Designing a minibinder against an ATP-binding cassette domain-containing protein

The target is an ATP-binding cassette domain-containing protein from an Oscillospiraceae bacterium.

Target sequence: MGGAKIMTKLSQVSLVFDGKPVIDQLSYSFPDKGIFAIMGPSGCGKTSLLRLLAGLEQPSTGNVMRSHHRVAVAFQEPRLLPWLNCEENLKLVLSEVENMPKTVSYWLEALELTEAAKQLPNTLSGGMQQRLSLARALAFGGDLLLLDEPFSALDRPLKERIAPRIKAVAQQALVILVTHDREEAELLSATVLNCIGTPLRALEKDE

Starting binder: MKEYDVSKIEELEEAVRFFGSKEGYSEEEQKKAVEIFEKMKEEYEETDDPELKFYLKLAIKAFSDFINKMIERAKAKQ

Computed backbone of the complex, before any changes:
């Protein structure tokens, strides 16, 4: 195994909201691909860390280097386009004409949304909307995928079926997910990073 | 051949009409594509939700890339 290419780096990053420190001088470097699961108690800064990596938050001090060209995020809230059906919501993040029908079919089937393909988001259950949001992030592909509690709407059999497909994506991308469920990290064979401190001061590998 | 700035609605519509026909897209498909792009840009300007803005920006970029690839294919056929 050659040296890992560093594509994402936090250098002494702090983040303060309304005078409350959430992240305090955090440093960590991620390789260019693989699966990392960030774990810790509620309120430990996990979602804020994802938002920093996505570029939706700016650090109060320190630096976030992100050299990825194509970034996708599955937010905790689905953020679907309400005037477009499931199929259309997936097509929007795809630019490749030749593979578009296959990619859309693949991810709709993978997240058990094939029969809902022509439905608008407001006719979907909340769980279906969350699965569609995950399907959209995976269909985009990208070289960095940031997933906020991506399995929360999936039953155990579906988690087991989707995990190999996410692993396949991670052969060509860095996948970072936030989860509170260790079994989800195990299904993905993810490197577990434990949140240390409140405010968040370090990420430590579980090994 | 004319260069198109697909970030501008009028130029995108013109490109879709001209090259979409050459790429086999029906007039109805061309019209729908322009309508979707217009609505995405309108929502991007109107929403205060940063997460929705993130997805709209990503979708607008992907659609623009799709149209630019269509234009490049047409140029390669010359």
């Amino acid at each position: 195994m050659g040296g890992a290419k560093i594509m994402t780096k936090l250098s002494q990053v702090s983040l303060v909201f309304d005078g409350k420190p959430v992240i305090d001088q955090l440093s960590y470097s991620f390789p260019d691909k693989g699966i990392f699961a960030i774990m810790g108690p509620s309120g430990c800064g996990k979602t804020s860390l994802l938002r920093l990596l996505a570029g939706l938050e700016q650090p109060s001090t320190g630096n976030v280097m992100r050299s990825h060209h194509r970034v996708a995020v599955a937010f905790q809230e689905p953020r679907l386009l309400p005037w477009l059906n499931c199929e259309e919501n997936l097509k929007l993040v795809l630019s490749e004409v030749e593979n578009m029908p296959k990619t859309v079919s693949y991810w709709l089937e993978a997240l058990e949304l094939t029969e809902a393909a022509k439905q608008l988001p407001n006719t979907l259950s909340g769980g279906m909307q969350q699965r569609l949001s995950l399907a959209r992030a995976l269909a985009f592909g990208g070289d960095l995928l940031l997933l906020d509690e991506p399995f929360s709407a999936l039953d155990r059999p579906l988690k087991e079926r989707i995990a190999p497909r996410i692993k396949a994506v991670a052969q060509q991308a860095l996948v970072i997910l936030v989860t509170h469920d260790r079994e989800e990290a195990e299904l993905l064979s993810a490197t577990v990073l434990n949140c240390i401190g409140t405010p968040l001061r370090a990420l430590e590998k579980d090994e | 051949m004319k260069e198109y700035d697909v970030s501008k609605i009028e130029e995108l519509e013109e490109a879709v009409r001209f090259f979409g026909s050459k790429e086999g897209y029906s007039e109805e498909e061309q019209k729908k594509a322009v309508e979707i792009f217009e609505k995405m840009k309108e929502e991007y300007e109107e929403t205060d939700d940063p997460e929705l803005k993130f997805y709209l920006k990503l979708a607008i970029k992907a659609f623009s890339d799709f149209i630019n690839k269509m234009i490049e294919r047409a140029k390669a056929k010359q």

Every structure and binding effect here is predicted by computer, not measured.

1. If the starting binder acquires Ile36→Leu + Glu43→Ile + Leu52→Asp + Ala59→Leu, which way does predicted binding move? Sharply downward. Before the edits, binder Ile36, Glu43 and Ala59 rest on target Leu84, Trp83 and Leu92 respectively, while binder Leu52 grazes target Arg79 and Leu81. Afterwards the model cannot place the binder reliably. Leucine may crowd a space suited to alanine, though any of the edits could be responsible.

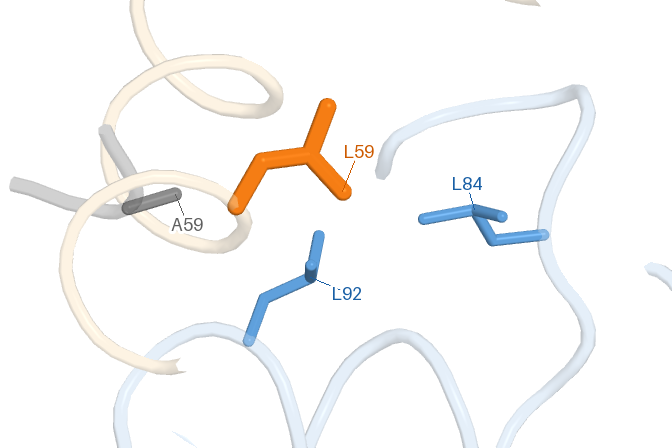
Binder Ala59→Leu, overlaid on the earlier pose near target Leu84 and Leu92, with the old side chain gray, the new one orange and target residues blue. In every panel, a dashed line is a polar contact in that particular model; the description keeps to bonds found in a majority of the models.

2. Is Leu58→Ser + Ala59→Met a predicted gain in affinity? No, it is a large loss, again with no dependable docking. Binder Leu58 lies against target Val93 and Phe140, a greasy patch that small, polar serine would cover poorly. Methionine, like leucine before it, adds bulk opposite target Leu92. The starting design stays.

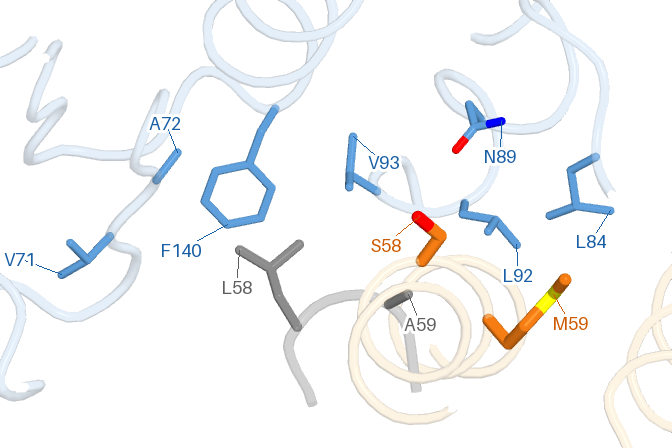
Binder Leu58→Ser + Ala59→Met, overlaid on the earlier pose near target Leu92, Val93 and Phe140.

3. Does predicted binding rise after Ala33→Asn + Tyr55→Leu? Yes, it rises, and both edits are carried forward. Binder position 33 has no lasting contact either way. Binder Tyr55 hydrogen-bonds to the backbone of target Val73 and leans on Val73, Phe75 and Arg136; leucine instead sits against target Arg79 and Arg136, whose long stems offer nonpolar surface. Binder Phe54 also reaches target Val71. Perhaps the smaller side chain lets the helix settle better, outweighing the lost hydrogen bond.

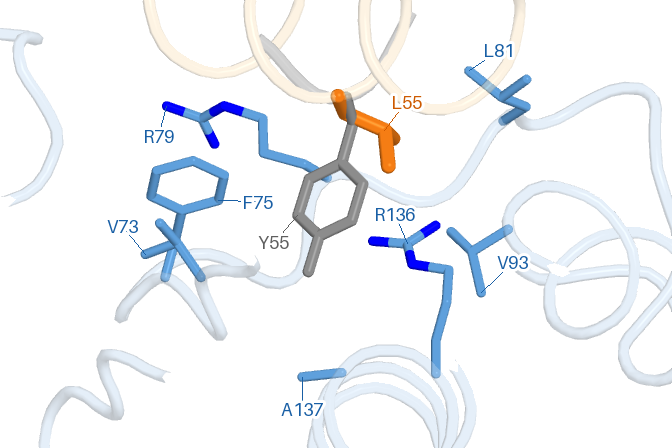
Binder Tyr55→Leu among target Val73, Phe75, Arg79 and Arg136.

4. Is Lys39→Glu + Glu43→Arg + Glu51→Asp + Leu55→Tyr worth pursuing for binding? No, it is predicted to bind far more weakly than the best design so far. Binder Glu39 and Arg43 both lie on target Trp83, and binder Asp51 keeps the salt bridges to target Arg51 and Arg79. The restored tyrosine touches target Arg136 but gives up Arg79, while binder Lys69 gains a salt bridge to target Glu96. These modest changes do not explain so large a fall.

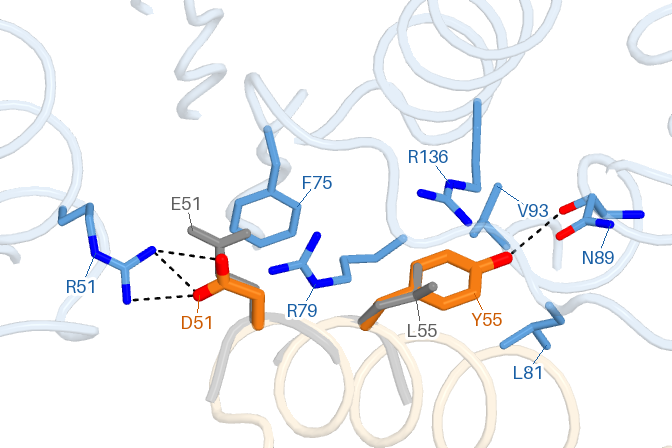
Binder Glu51→Asp and Leu55→Tyr near target Arg51, Phe75, Arg79 and Arg136.

5. Suppose the best design so far takes on Glu51→Ala + Leu58→Pro + Asp65→Leu + Met70→Arg: where does predicted binding go? Steeply down, and the binder's position becomes uncertain. Alanine cannot replace binder Glu51's salt bridges to target Arg51 and Arg79, and proline may distort the helix where binder Leu58 meets target Phe140. The other edits put a greasy group near target Ser95 and a charge beside target Val97, so several causes are plausible.

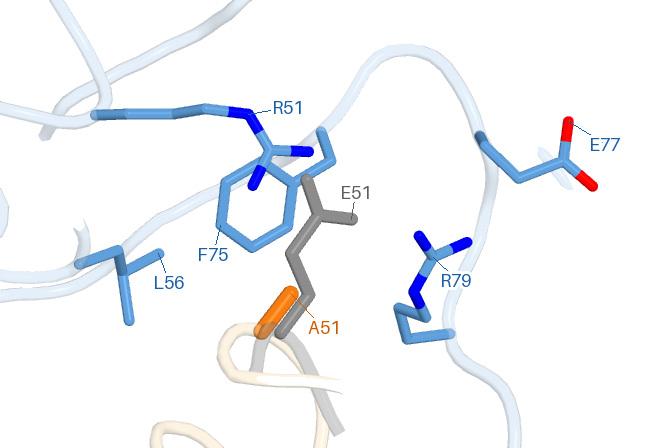
Binder Glu51→Ala near target Arg51, Phe75 and Arg79.

6. Should Glu51→Asp + Phe54→Leu improve affinity? No, the model has it weakening. Binder Asp51 retains the glutamate's partners, although its shorter reach could strain the geometry. Binder Phe54 spans target Leu56, Val71, Val73 and Phe75, whereas leucine reaches only Leu56 and Val73. This hydrophobic surface seems to suit a broad ring.

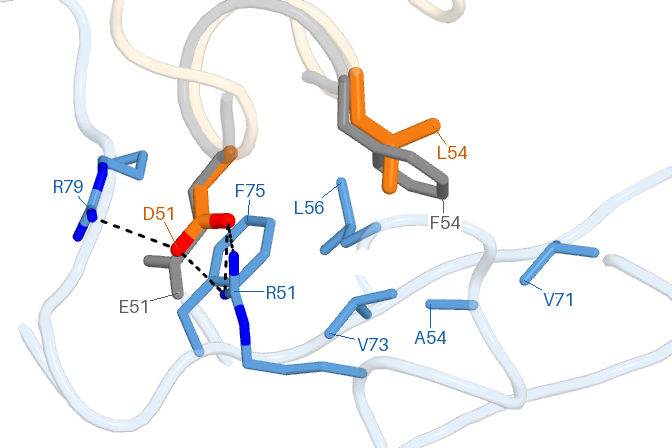
Binder Glu51→Asp + Phe54→Leu with target Arg51, Leu56, Val71, Val73, Phe75 and Arg79.

7. Does computed binding climb with Lys39→Pro + Glu43→Tyr + Leu58→Glu + Arg73→His? No, it falls. Binder Pro39 still touches target Trp83, and binder Tyr43 covers target Pro82 and Trp83. But binder Glu58 only brushes target Phe140, and binder His73 loses the arginine's hold on target Val97 and salt bridge to Glu98. Binder Ile36, Met40 and Phe66 also shed contacts. A proline within a helix and a charge facing a greasy patch are both likely liabilities.

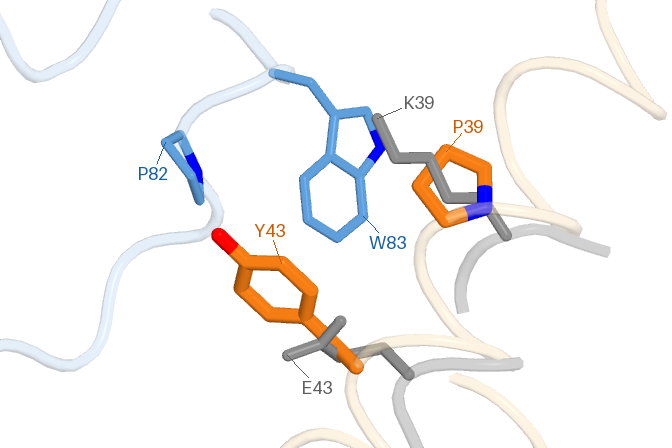
Binder Lys39→Pro and Glu43→Tyr beside target Pro82 and Trp83.

8. Is there a binding case for Lys32→Asn + Glu51→Asn + Asp65→Tyr + Phe66→Met? No, the prediction is much worse, with no trustworthy arrangement of the complex. The asparagines remove the charges that pair binder Lys32 with target Glu88 and binder Glu51 with target Arg51 and Arg79. Tyrosine adds bulk near target Ser95, and methionine replaces a ring lying across target Ser95, Glu96, Val97 and Met100. Their separate costs are unknown.

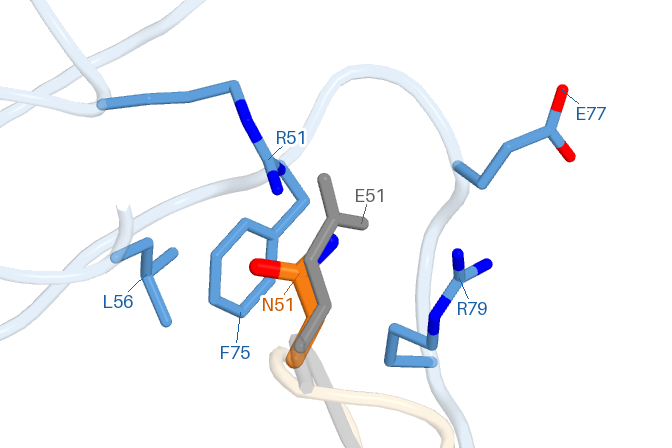
Binder Glu51→Asn, overlaid on the earlier pose near target Arg51, Phe75 and Arg79.

9. Which way would Glu43→Gln + Glu51→Ser + Leu56→Lys + Phe66→Leu push binding? Far downward, most likely, and no convincing complex emerges. The glutamine is a mild change near target Trp83. Serine, however, leaves target Arg51 and Arg79 without Glu51's charge, lysine brings a charge to binder Leu56's contact with target Leu81, and leucine offers less surface toward target Val97 and Met100.

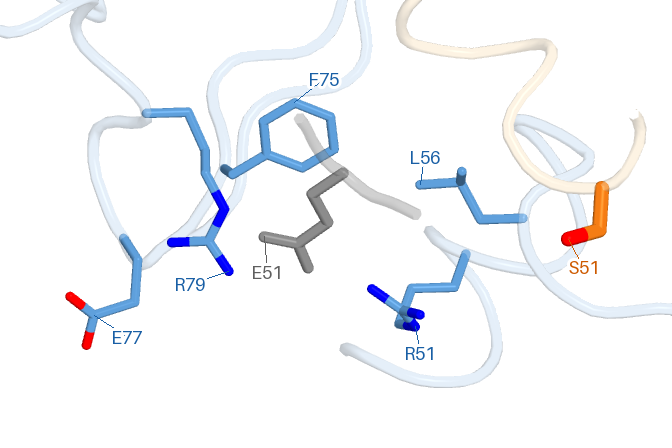
Binder Glu51→Ser, overlaid on the earlier pose near target Arg51, Phe75 and Arg79.

10. Does Glu11→Asp + Phe63→Met bring a gain in affinity? No, predicted affinity is about the same, and the edits are not kept. Neither original binder residue touches the target consistently. Asp11 stays clear too, and Met63 only skims target Leu92, which fits with conservative changes outside the main interface mattering little.

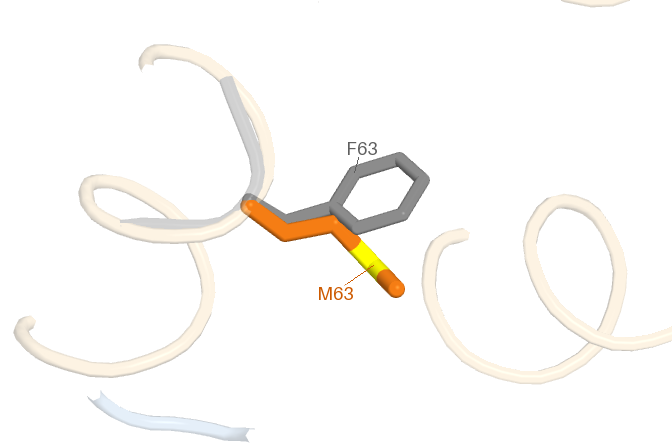
Binder Phe63→Met, with no target residue close enough to be drawn.

11. Does modelled binding increase after Lys39→Arg + Met40→Leu + Glu45→Asn + Asp65→Glu? Yes, and this becomes the best design so far. Binder Arg39 stays on target Trp83, while binder Leu40 keeps target Leu92 and trades Leu81 for Trp83. Binder Ile36 joins them on that ring, and binder Glu43 hydrogen-bonds to it; binder Asn45 has no regular partner. The longer binder Glu65 hydrogen-bonds to target Ser95, as binder Lys69 gives up its own bond there and meets target Val97. Fuller enclosure of the tryptophan may help, but no edit can be credited alone.

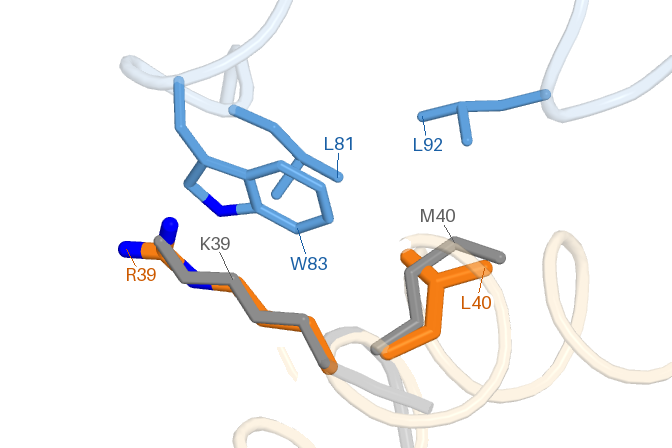
Binder Lys39→Arg and Met40→Leu with target Leu81, Trp83 and Leu92.

12. Is Glu51→Asn + Leu52→Val worth taking further? No, it is expected to bind much less well. Binder Asn51 still touches target Phe75 and Arg79, but a neutral hydrogen bond to target Arg51 replaces the salt bridges. Binder Phe54 loses target Phe75, and binder Glu43 its bond to target Trp83. Binder Val52 rests on target Arg79 and binder Glu65 pairs with target Arg70, yet such gains apparently cannot offset the losses.

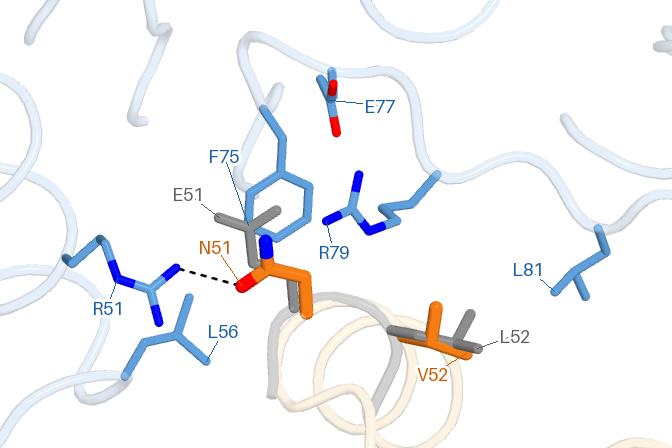
Binder Glu51→Asn + Leu52→Val near target Arg51, Phe75, Arg79 and Leu81.

13. If the best design so far receives Glu51→Asp + Leu55→Tyr, what happens to predicted binding? It drops a long way. Binder Asp51 keeps its salt bridges, and binder Tyr55 regains the backbone bond to target Val73 while touching Phe75, Val93 and Arg136. Yet target Trp83 loses its contacts with binder Ile36 and Leu40 and its hydrogen bond to binder Glu43. The same pair features in step 4's large fall, suggesting that it disturbs the overall fit despite attractive local contacts.

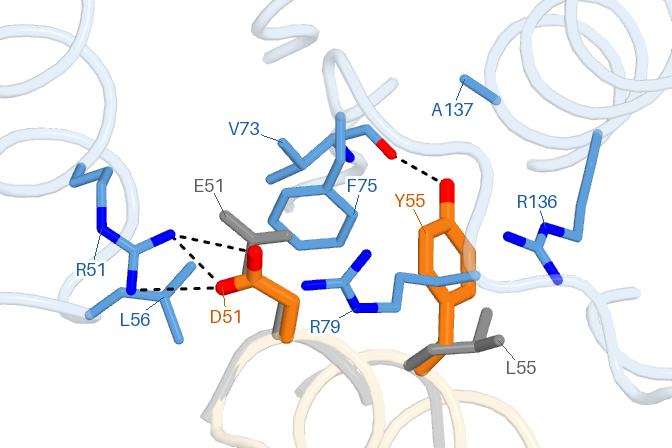
Binder Glu51→Asp + Leu55→Tyr near target Arg51, Val73, Phe75, Arg79 and Arg136.

14. Do Phe54→Leu + Glu65→Gln raise affinity? No, they are predicted to reduce it. As in step 6, binder Leu54 misses target Val71 and Phe75. Binder Gln65 loses the hydrogen bond to target Ser95, and the grip on target Trp83 loosens as in step 13. Leucine at 54 has now accompanied a decline with different partner edits, which points toward the ring mattering.

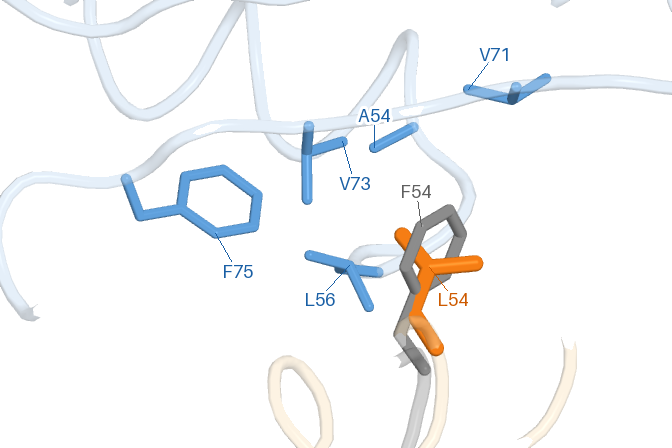
Binder Phe54→Leu among target Leu56, Val71, Val73 and Phe75.

15. Does predicted binding go up with Lys32→Gln + Glu51→Leu? No, it goes down. Binder Gln32 loses the salt bridge to target Glu88. Binder Leu51 nestles against target Leu56, Phe75, Glu77 and Arg79 but cannot pair with the arginines' charges, and binder Ile36 and Leu40 slip from target Trp83. Added hydrophobic contact seems insufficient to repay these losses.

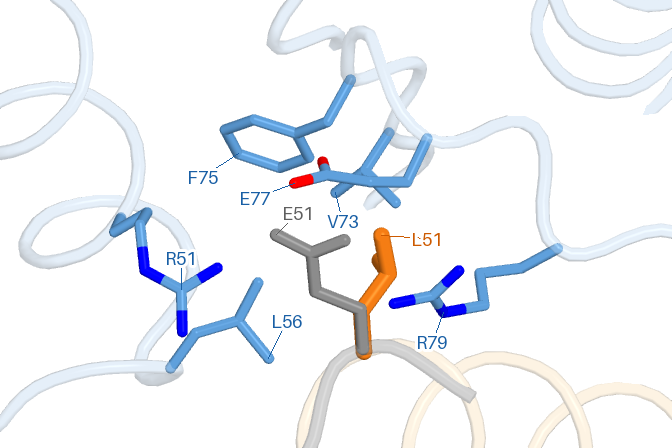
Binder Glu51→Leu near target Arg51, Leu56, Phe75, Glu77 and Arg79.

The best design overall comes from step 11 and carries Ala33→Asn + Lys39→Arg + Met40→Leu + Glu45→Asn + Tyr55→Leu + Asp65→Glu. It is predicted to bind far better than the start, with a confidently modelled interface.

Final binder: MKEYDVSKIEELEEAVRFFGSKEGYSEEEQKKNVEIFERLKEEYNETDDPELKFLLKLAIKAFSEFINKMIERAKAKQ

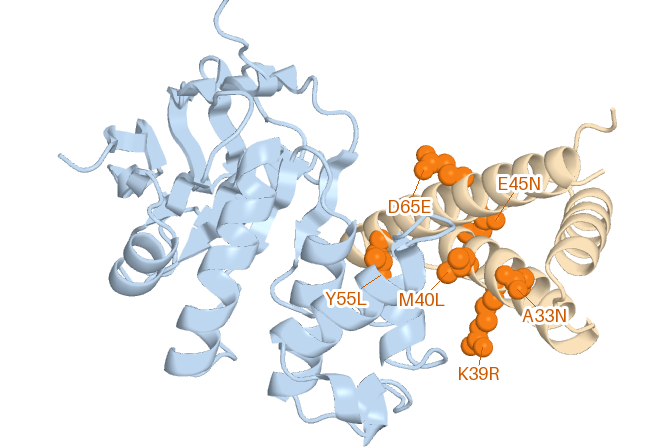
The final complex, with the target pale blue, the binder pale orange and side chains that differ from the start as orange spheres.

What does this target want from a binder? The predictions favor a hydrophobic center, although every inference rests on combined edits. On the binder's third helix, that means an aromatic Phe54 over target Leu56, Val71, Val73 and Phe75, leucine at 55 against target Arg79 and Arg136, Leu56 on target Leu81, Leu58 on target Val93 and Phe140, and a small Ala59 against target Leu92. Further along, binder Phe66 and Met70 cover target Val97. On the second helix, binder Ile36, Arg39, Leu40 and Glu43 surround target Trp83.

Around that center, the predictions favor matched polar partners: binder Glu51 with target Arg51 and Arg79, binder Lys32 with target Glu88, binder Arg73 with target Glu98, and binder Glu65 with target Ser95. Every variant replacing Glu51 fares worse, even with aspartate, so length may count alongside charge. The predictions also argue against shrinking binder Phe54 or Phe66, restoring tyrosine at 55, making 58 polar, enlarging 59, or putting proline into the contacting helices.